# Side chain by side chain: a minibinder for a flavodoxin-like protein

The target is a flavodoxin-like domain-containing protein from Lactobacillaceae.

Target sequence: MKQLIIYYSWSGNTAALAHRLQQLMSADVFEIKVPAGTFSTDMYATSDIAKQQLTTGQLPALNEPLPNFGEYDEILVGGPVWSGSPATPVLALLELLKHGNVSAQLAPFYTHAGSAVGYEADFEKAAGSLTVLPGLSIAGSGTNDDTEIQKWVNRLK

Starting minibinder sequence: DAELMDDLELYYMDARSDRMRRKLRRLIEKLRRIGDSEEFKREVRRFLEKNRVGSYLMNLANI

Here is the predicted structure of the unmutated complex.
Amino acid sequence: MKQLIIYYSWSGNTAALAHRLQQLMSADVFEIKVPAGTFSTDMYATSDIAKQQLTTGQLPALNEPLPNFGEYDEILVGGPVWSGSPATPVLALLELLKHGNVSAQLAPFYTHAGSAVGYEADFEKAAGSLTVLPGLSIAGSGTNDDTEIQKWVNRLK
Amino acid sequence: DAELMDDLELYYMDARSDRMRRKLRRLIEKLRRIGDSEEFKREVRRFLEKNRVGSYLMNLANI
């Protein structure tokens, strides 16, 4: 089984969780980036930008090159929760995956500060016909969730 | 208290409703003016209890 961990991180929490997952599995790891200036370092401004992207349907561009997604059996897709849904860079990634030649199953992992209800439903909707496995919901960076993380990883094997 | 402030800011990003975002912004701006750690934690606890916010932030605030 070939696995990819691919994630977007704005504040660093998702990146920390992604590196923890890498320590528990033999997977390639890739951080998606957006062009400079797409978001702000200010939380209020970033929230406003993301809402405008959703309202207009103009999702952010993803910096290239991206991995060859066809090589993988499983793709773990990570991001922060923004407004109860995947962050807009993750939505942009899902658009690429559902229109690509991708047979991999997707497994979402997502970081939040205590409000993540509905994330997996929104993720599955954005993934279209791709198979979405049960996800991993983590508050903070996951430093106190080793047992939950390991159980989730074991279910993906 | 810096860690708790960071997590409240992340909760702002989480929130589905504009109403909750406005409440959180007001709280965050008030908290920046509070120097006393115990007063800071009391304000956070009061907000979280009033708005029925999830257990992660409540635990972090030692509630």

All structures and effects on binding described here are computed rather than measured.

## 1. Met13 to Gln

Changing Met13 to Gln in the first helix of the starting binder is expected to reduce affinity. The methionine rests against the target's Met43, Ser47 and Trp82, while its backbone hydrogen-bonds to that of target Ser83. Glutamine is similar in length but ends in a polar amide, probably a poorer partner for methionine and tryptophan. The variant cannot be placed reliably on the target, so its contacts are unknown. The starting design remains the template, the best design so far, on which the next variant is built.

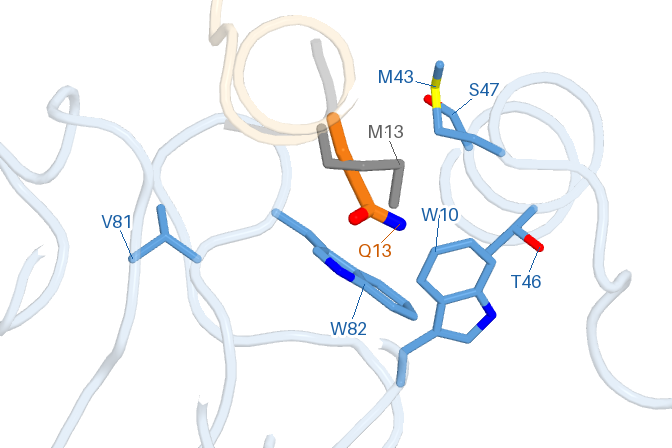
Binder Met13 to Gln, with the old side chain in gray, the new one in orange and target residues, including Met43, Ser47 and Trp82, in blue. Dashes in these pictures mark polar contacts in a single prediction; a bond that most other predictions lack is treated as absent in the text.

## 2. Arg21 to Glu and Leu57 to Val

Together, Arg21 to Glu and Leu57 to Val are expected to reduce affinity sharply. Arg21, in the binder's second helix, hydrogen-bonds to target Ser83 but lies near the like charge of target Lys51. Binder Leu57, in the fourth helix, only grazes target Ala113. Glutamate might seem a better neighbor for lysine, yet it gives up arginine's reach and hydrogen-bond donors. With no dependable model of the complex, neither substitution can be singled out, and both are dropped.

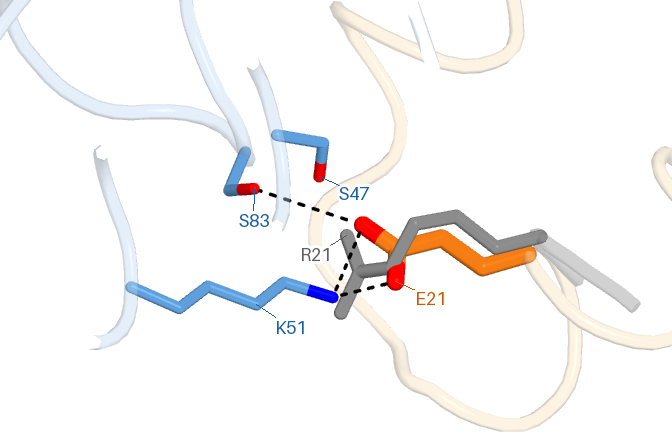
Binder Arg21 to Glu beside target Ser47, Lys51 and Ser83.

## 3. Asp14 to Tyr and Ala15 to Leu

This variant pairs Asp14 to Tyr with Ala15 to Leu and is expected to reduce affinity greatly. Asp14, at the end of the binder's first helix, makes backbone-to-backbone hydrogen bonds with target Ser83 and Gly84, and also hydrogen-bonds to the backbone of target Ala113, Gly114 and Ser115. Ala15, in the binder loop that follows, just brushes Ser83.

A small carboxylate suits a loop's backbone NH groups, and a bulky tyrosine probably cannot take its place. The variant's position is uncertain, however, and the leucine may contribute. The template is unchanged.

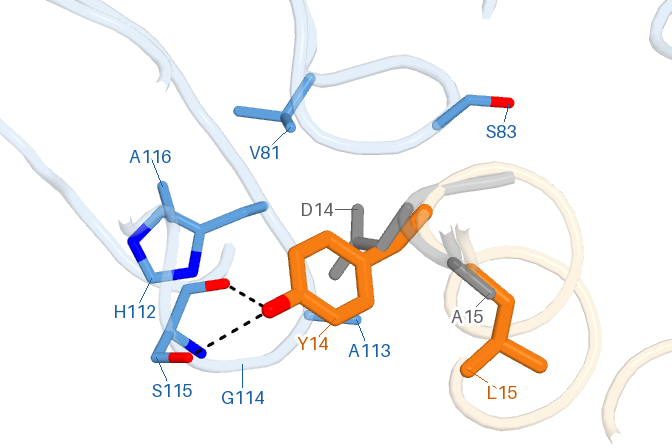
Binder Asp14 to Tyr and Ala15 to Leu, with target Val81, Ser83 and His112 through Ala116.

## 4. Ala15 to Val

On its own, Ala15 to Val is expected to enhance affinity. Where alanine brushes only target Ser83, valine also makes light contact with Gly84 and Ser115, and binder Tyr11 gains contact with target Gly114. The slightly larger, branched side chain may help settle this stretch of the binder against both target loops. This variant becomes the template.

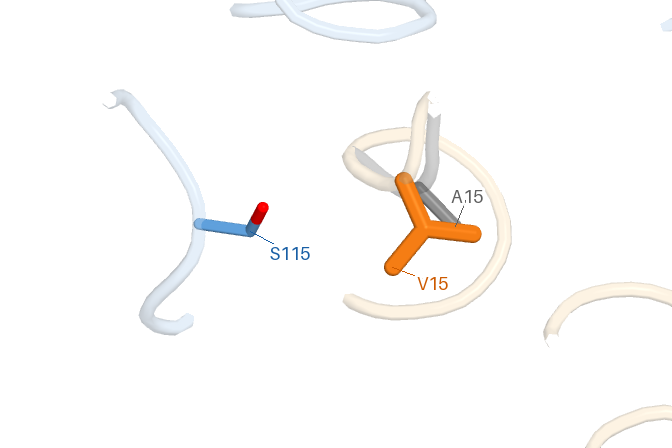
Binder Ala15 to Val next to target Ser115.

## 5. Met13 to Asn and Arg16 to Asn

Combining Met13 to Asn with Arg16 to Asn is expected to reduce affinity substantially. In the template, binder Met13 lies against target Met43, Ser47 and Trp82. Arg16, in the binder's loop, contacts target Ser83, hydrogen-bonds to the Gly84 backbone and forms a salt bridge with Asp122. Short, neutral asparagine is unlikely to replace either the nonpolar packing or the charge pair, though no trustworthy structure shows which loss matters more. Neither substitution is kept.

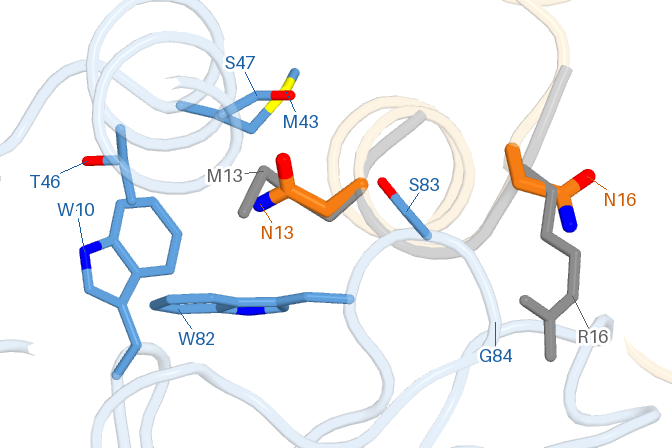
Binder Met13 to Asn and Arg16 to Asn among target residues including Met43, Trp82, Ser83 and Gly84.

## 6. Tyr12 to Ser

A large reduction in affinity is expected from Tyr12 to Ser. The tyrosine extends from the binder's first helix to meet Met43 and Tyr44 on a target helix. The variant's binding arrangement is unresolved, but serine is much too small to cover the same surface, so lost packing is the likely cause. The template retains Tyr12.

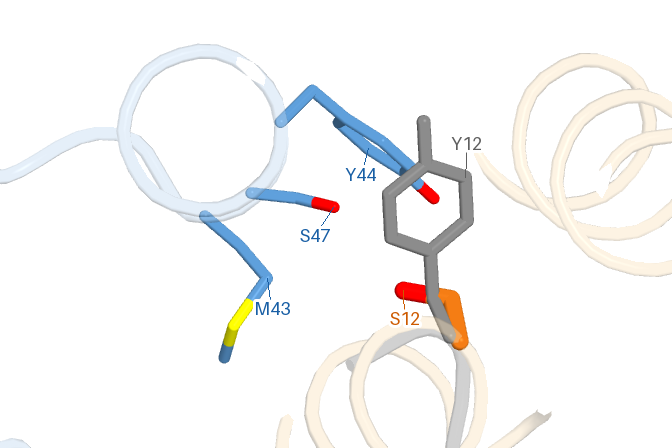
Binder Tyr12 to Ser facing target Met43, Tyr44 and Ser47.

## 7. Arg16 to Glu

Reversing a charge with Arg16 to Glu is expected to reduce affinity. Glutamate still touches target Ser83, but arginine's contact and hydrogen bond with target Gly84 disappear, along with the salt bridge to Asp122. An aspartate and a backbone carbonyl both suit a positively charged hydrogen-bond donor, which plausibly explains the preference. Arg16 stays.

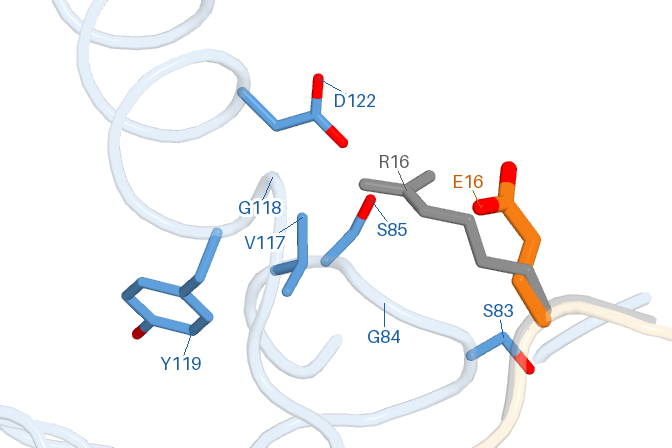
Binder Arg16 to Glu with nearby target residues, including Ser83, Gly84 and Asp122.

## 8. Asp14 to Arg and Glu29 to Leu

Asp14 to Arg, made alongside Glu29 to Leu, is expected to reduce affinity severely. Glu29, in the binder's second helix, has only a glancing contact with target Tyr44, whereas Asp14 is hydrogen-bonded into the target loop from Ala113 to Ser115. A long, positive arginine seems ill suited to that loop. Still, the complex cannot be modelled with confidence and the two effects are not separated. Both substitutions are set aside.

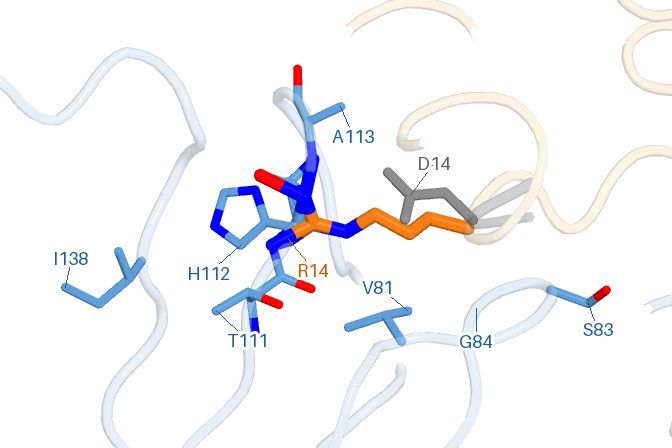
Binder Asp14 to Arg amid target residues including Val81, Ser83, His112 and Ala113.

## 9. Asp7 to Ala

Trimming Asp7 to Ala in the binder's first helix is expected to enhance affinity. Both residues merely skim target Ala113, so the local contacts do not explain the gain. Elsewhere, binder Tyr56 picks up contact with target Gly140. Alanine favors helices more than aspartate does, and an indirect effect on the binder's shape is possible. Ala7 joins Val15 in the template.

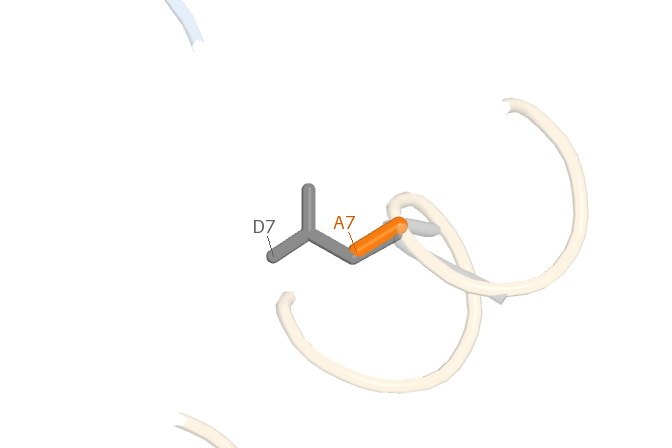
Binder Asp7 to Ala, with no target residue near enough to be drawn.

## 10. Leu10 to Asn and Arg21 to Phe

The variant carrying Leu10 to Asn and Arg21 to Phe is expected to reduce affinity markedly. Leu10, in the binder's first helix, sits loosely by target Ser11, Asn13 and Ala113. Binder Arg21 hydrogen-bonds to target Ser83, which a phenylalanine side chain cannot do. That loss could matter, but the new contacts cannot be established and the asparagine may share responsibility. Neither change is carried forward.

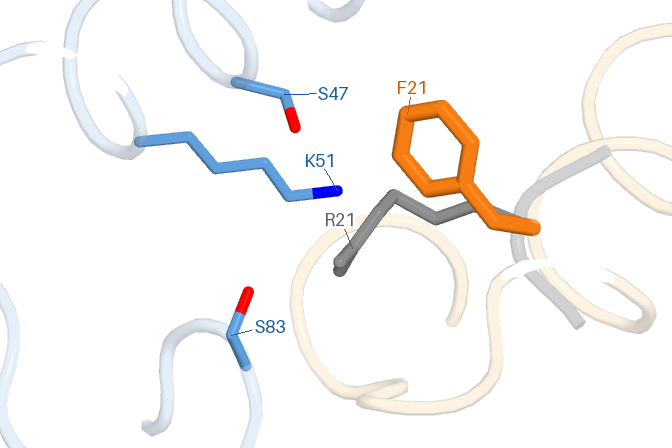
Binder Arg21 to Phe near target Ser47, Lys51 and Ser83.

## 11. Leu10 to Asp and Ile63 to Arg

Leu10 to Asp and Ile63 to Arg are jointly expected to enhance affinity. In place of leucine's faint contacts, aspartate forms hydrogen bonds with target Ser11 and Asn13. At the binder's C-terminus, where isoleucine has no consistent partner, arginine just reaches target Asn144. Binder Arg21 and Glu29 also settle against target Lys51 and Tyr44, respectively.

A carboxylate meeting two polar residues is an appealing explanation, although neither substitution is tested alone. Both enter the template.

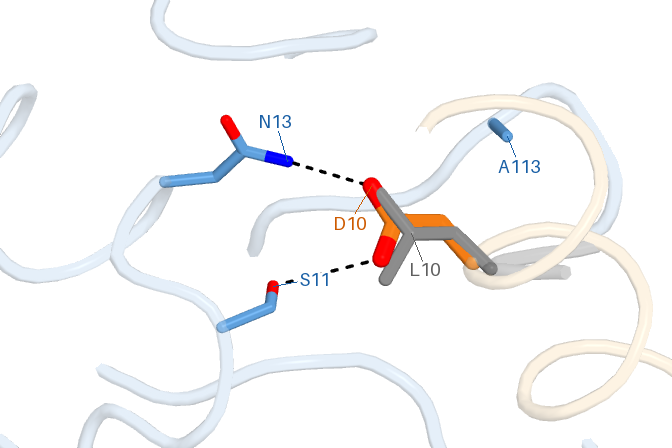
Binder Leu10 to Asp beside target Ser11, Asn13 and Ala113.

## 12. Tyr11 to Lys and Val15 to Pro

With Tyr11 to Lys and Val15 to Pro, a steep reduction in affinity is expected. Tyr11, in the binder's first helix, lies along target Ala113, Gly114 and Ser115, and Val15 lightly contacts target Ser83, Gly84 and Ser115. Lysine lacks tyrosine's flat ring, while proline could distort the backbone beside the hydrogen bonds of binder Asp14. Either might be responsible, and no reliable placement emerges to decide between them. The template stands.

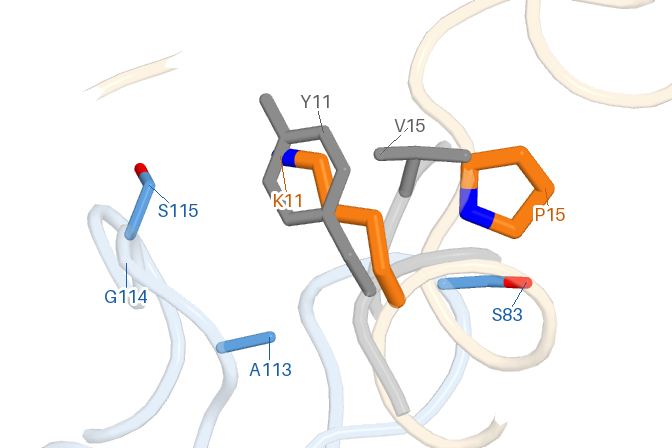
Binder Tyr11 to Lys and Val15 to Pro, with target Ser83, Ala113, Gly114 and Ser115.

## 13. Tyr56 to Asp

In the binder's fourth helix, Tyr56 to Asp is expected to reduce affinity strongly. Tyrosine covers target Ala113, Ala139 and Gly140, while aspartate scarcely reaches Ala139. These small residues probably offer a surface better suited to a broad ring than to a short, charged group.

The effects also spread. Binder Asp14 gains contact with target Ala113, but Asp10 loses its hydrogen bond to target Ser11, and Met13 and Arg21 lose their packing against target Thr46 and Lys51, respectively. Tyr56 may therefore help orient the whole binder, and it is retained.

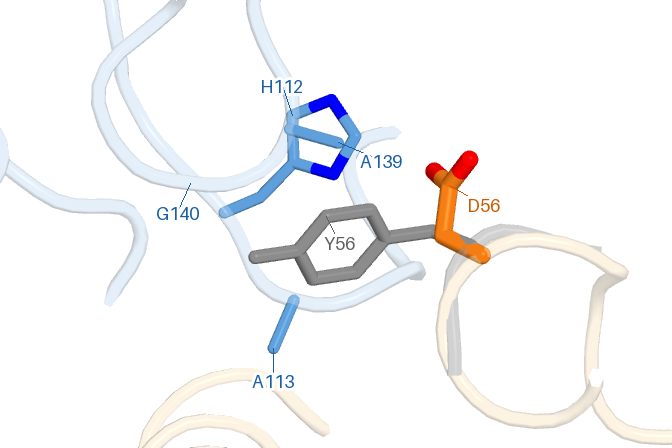
Binder Tyr56 to Asp opposite target His112, Ala113, Ala139 and Gly140.

## 14. Asp14 to Ser

The single substitution Asp14 to Ser is expected to reduce affinity. Serine preserves the backbone pairing with target Ser83 and Gly84 and touches Val81. However, it loses the hydrogen bonds to the target backbone at Ala113, Gly114 and Ser115, as well as the packing against His112 and Ser115. Binder Tyr11 and Arg16 also loosen from target Gly114 and Ser83, respectively. Being small and polar is apparently not enough to replace the carboxylate, and the template keeps Asp14.

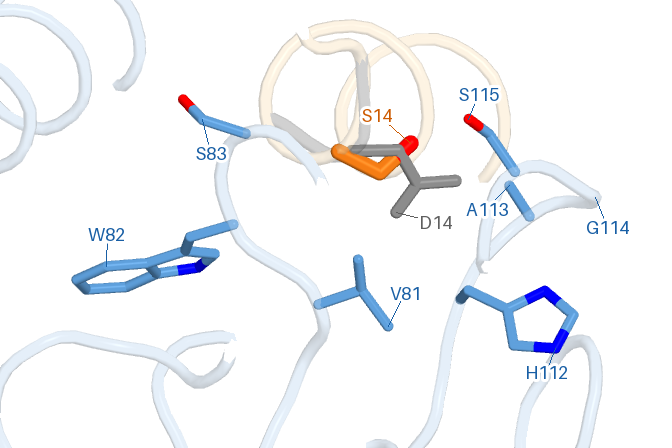
Binder Asp14 to Ser with target Val81 through Ser83 and His112 through Ser115.

## 15. Met13 to Asn

Made alone this time, Met13 to Asn is expected to reduce affinity greatly. The backbone hydrogen bond to target Ser83 survives, but the packing against target Met43, Thr46, Ser47 and Trp82 is gone. Binder Arg21 and Glu29 also lose their close fit with target Lys51 and Tyr44. Taken with the glutamine variant, this suggests that the site favors both length and nonpolar character. Met13 remains.

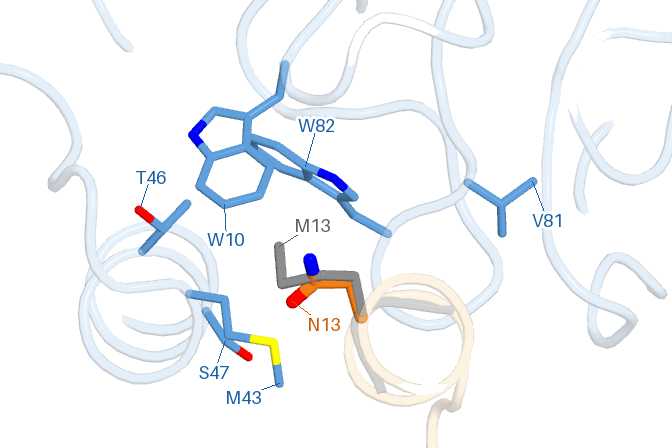
Binder Met13 to Asn among target residues including Met43, Thr46, Ser47 and Trp82.

## 16. Glu9 to Tyr

Glu9 to Tyr is expected to leave affinity about the same. Either side chain leans on target Met43 from the binder's first helix, though in the variant binder Glu29 no longer sits snugly against target Tyr44. The ring finds no additional partner, which may be why it brings no clear benefit. The template keeps Glu9.

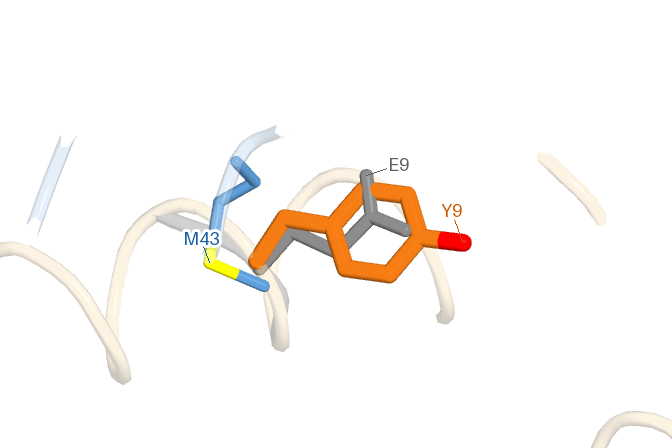
Binder Glu9 to Tyr beside target Met43.

## The final design

The best design is variant 11, which carries Asp7 to Ala, Leu10 to Asp, Ala15 to Val and Ile63 to Arg. Together these substitutions are expected to enhance affinity greatly over the start, and the interface is predicted with confidence.

Final sequence: DAELMDALEDYYMDVRSDRMRRKLRRLIEKLRRIGDSEEFKREVRRFLEKNRVGSYLMNLANR

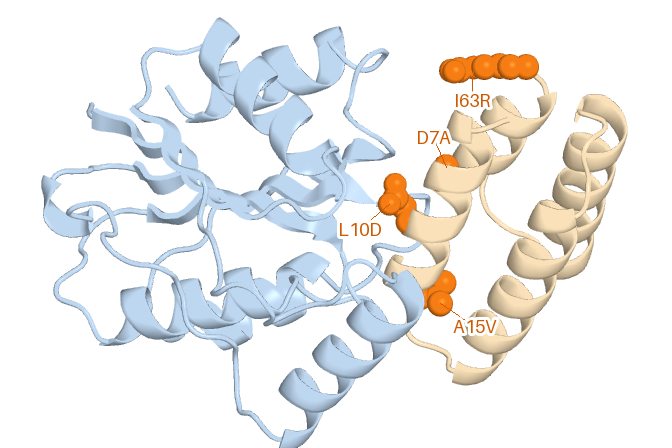
The final complex, with the target in pale blue, the binder in pale orange and side chains that differ from the start as orange spheres.

## What this target wants from a binder

The predictions favor an interface centered on the binder's first helix and the loop after it. Position 14 is best served by aspartate, which hydrogen-bonds to the target backbone from Ala113 to Ser115. Position 13 favors a long, nonpolar methionine against target Met43 and Trp82, and position 16 an arginine that reaches target Asp122. Aromatic rings flank this core: binder Tyr12 meets target Met43 and Tyr44, and binder Tyr56 covers target Ala113, Ala139 and Gly140. Binder Tyr11 and Arg21 also look worth keeping, though that evidence comes from paired substitutions.

The predicted gains arise at binder positions that start with little target contact: alanine at 7, valine at 15, and aspartate at 10 together with arginine at 63. Position 9 accepts glutamate or tyrosine. The predictions argue against swapping Tyr12, Met13 or Tyr56 for short polar residues, reversing the charge of Arg16, or giving up the carboxylate of Asp14.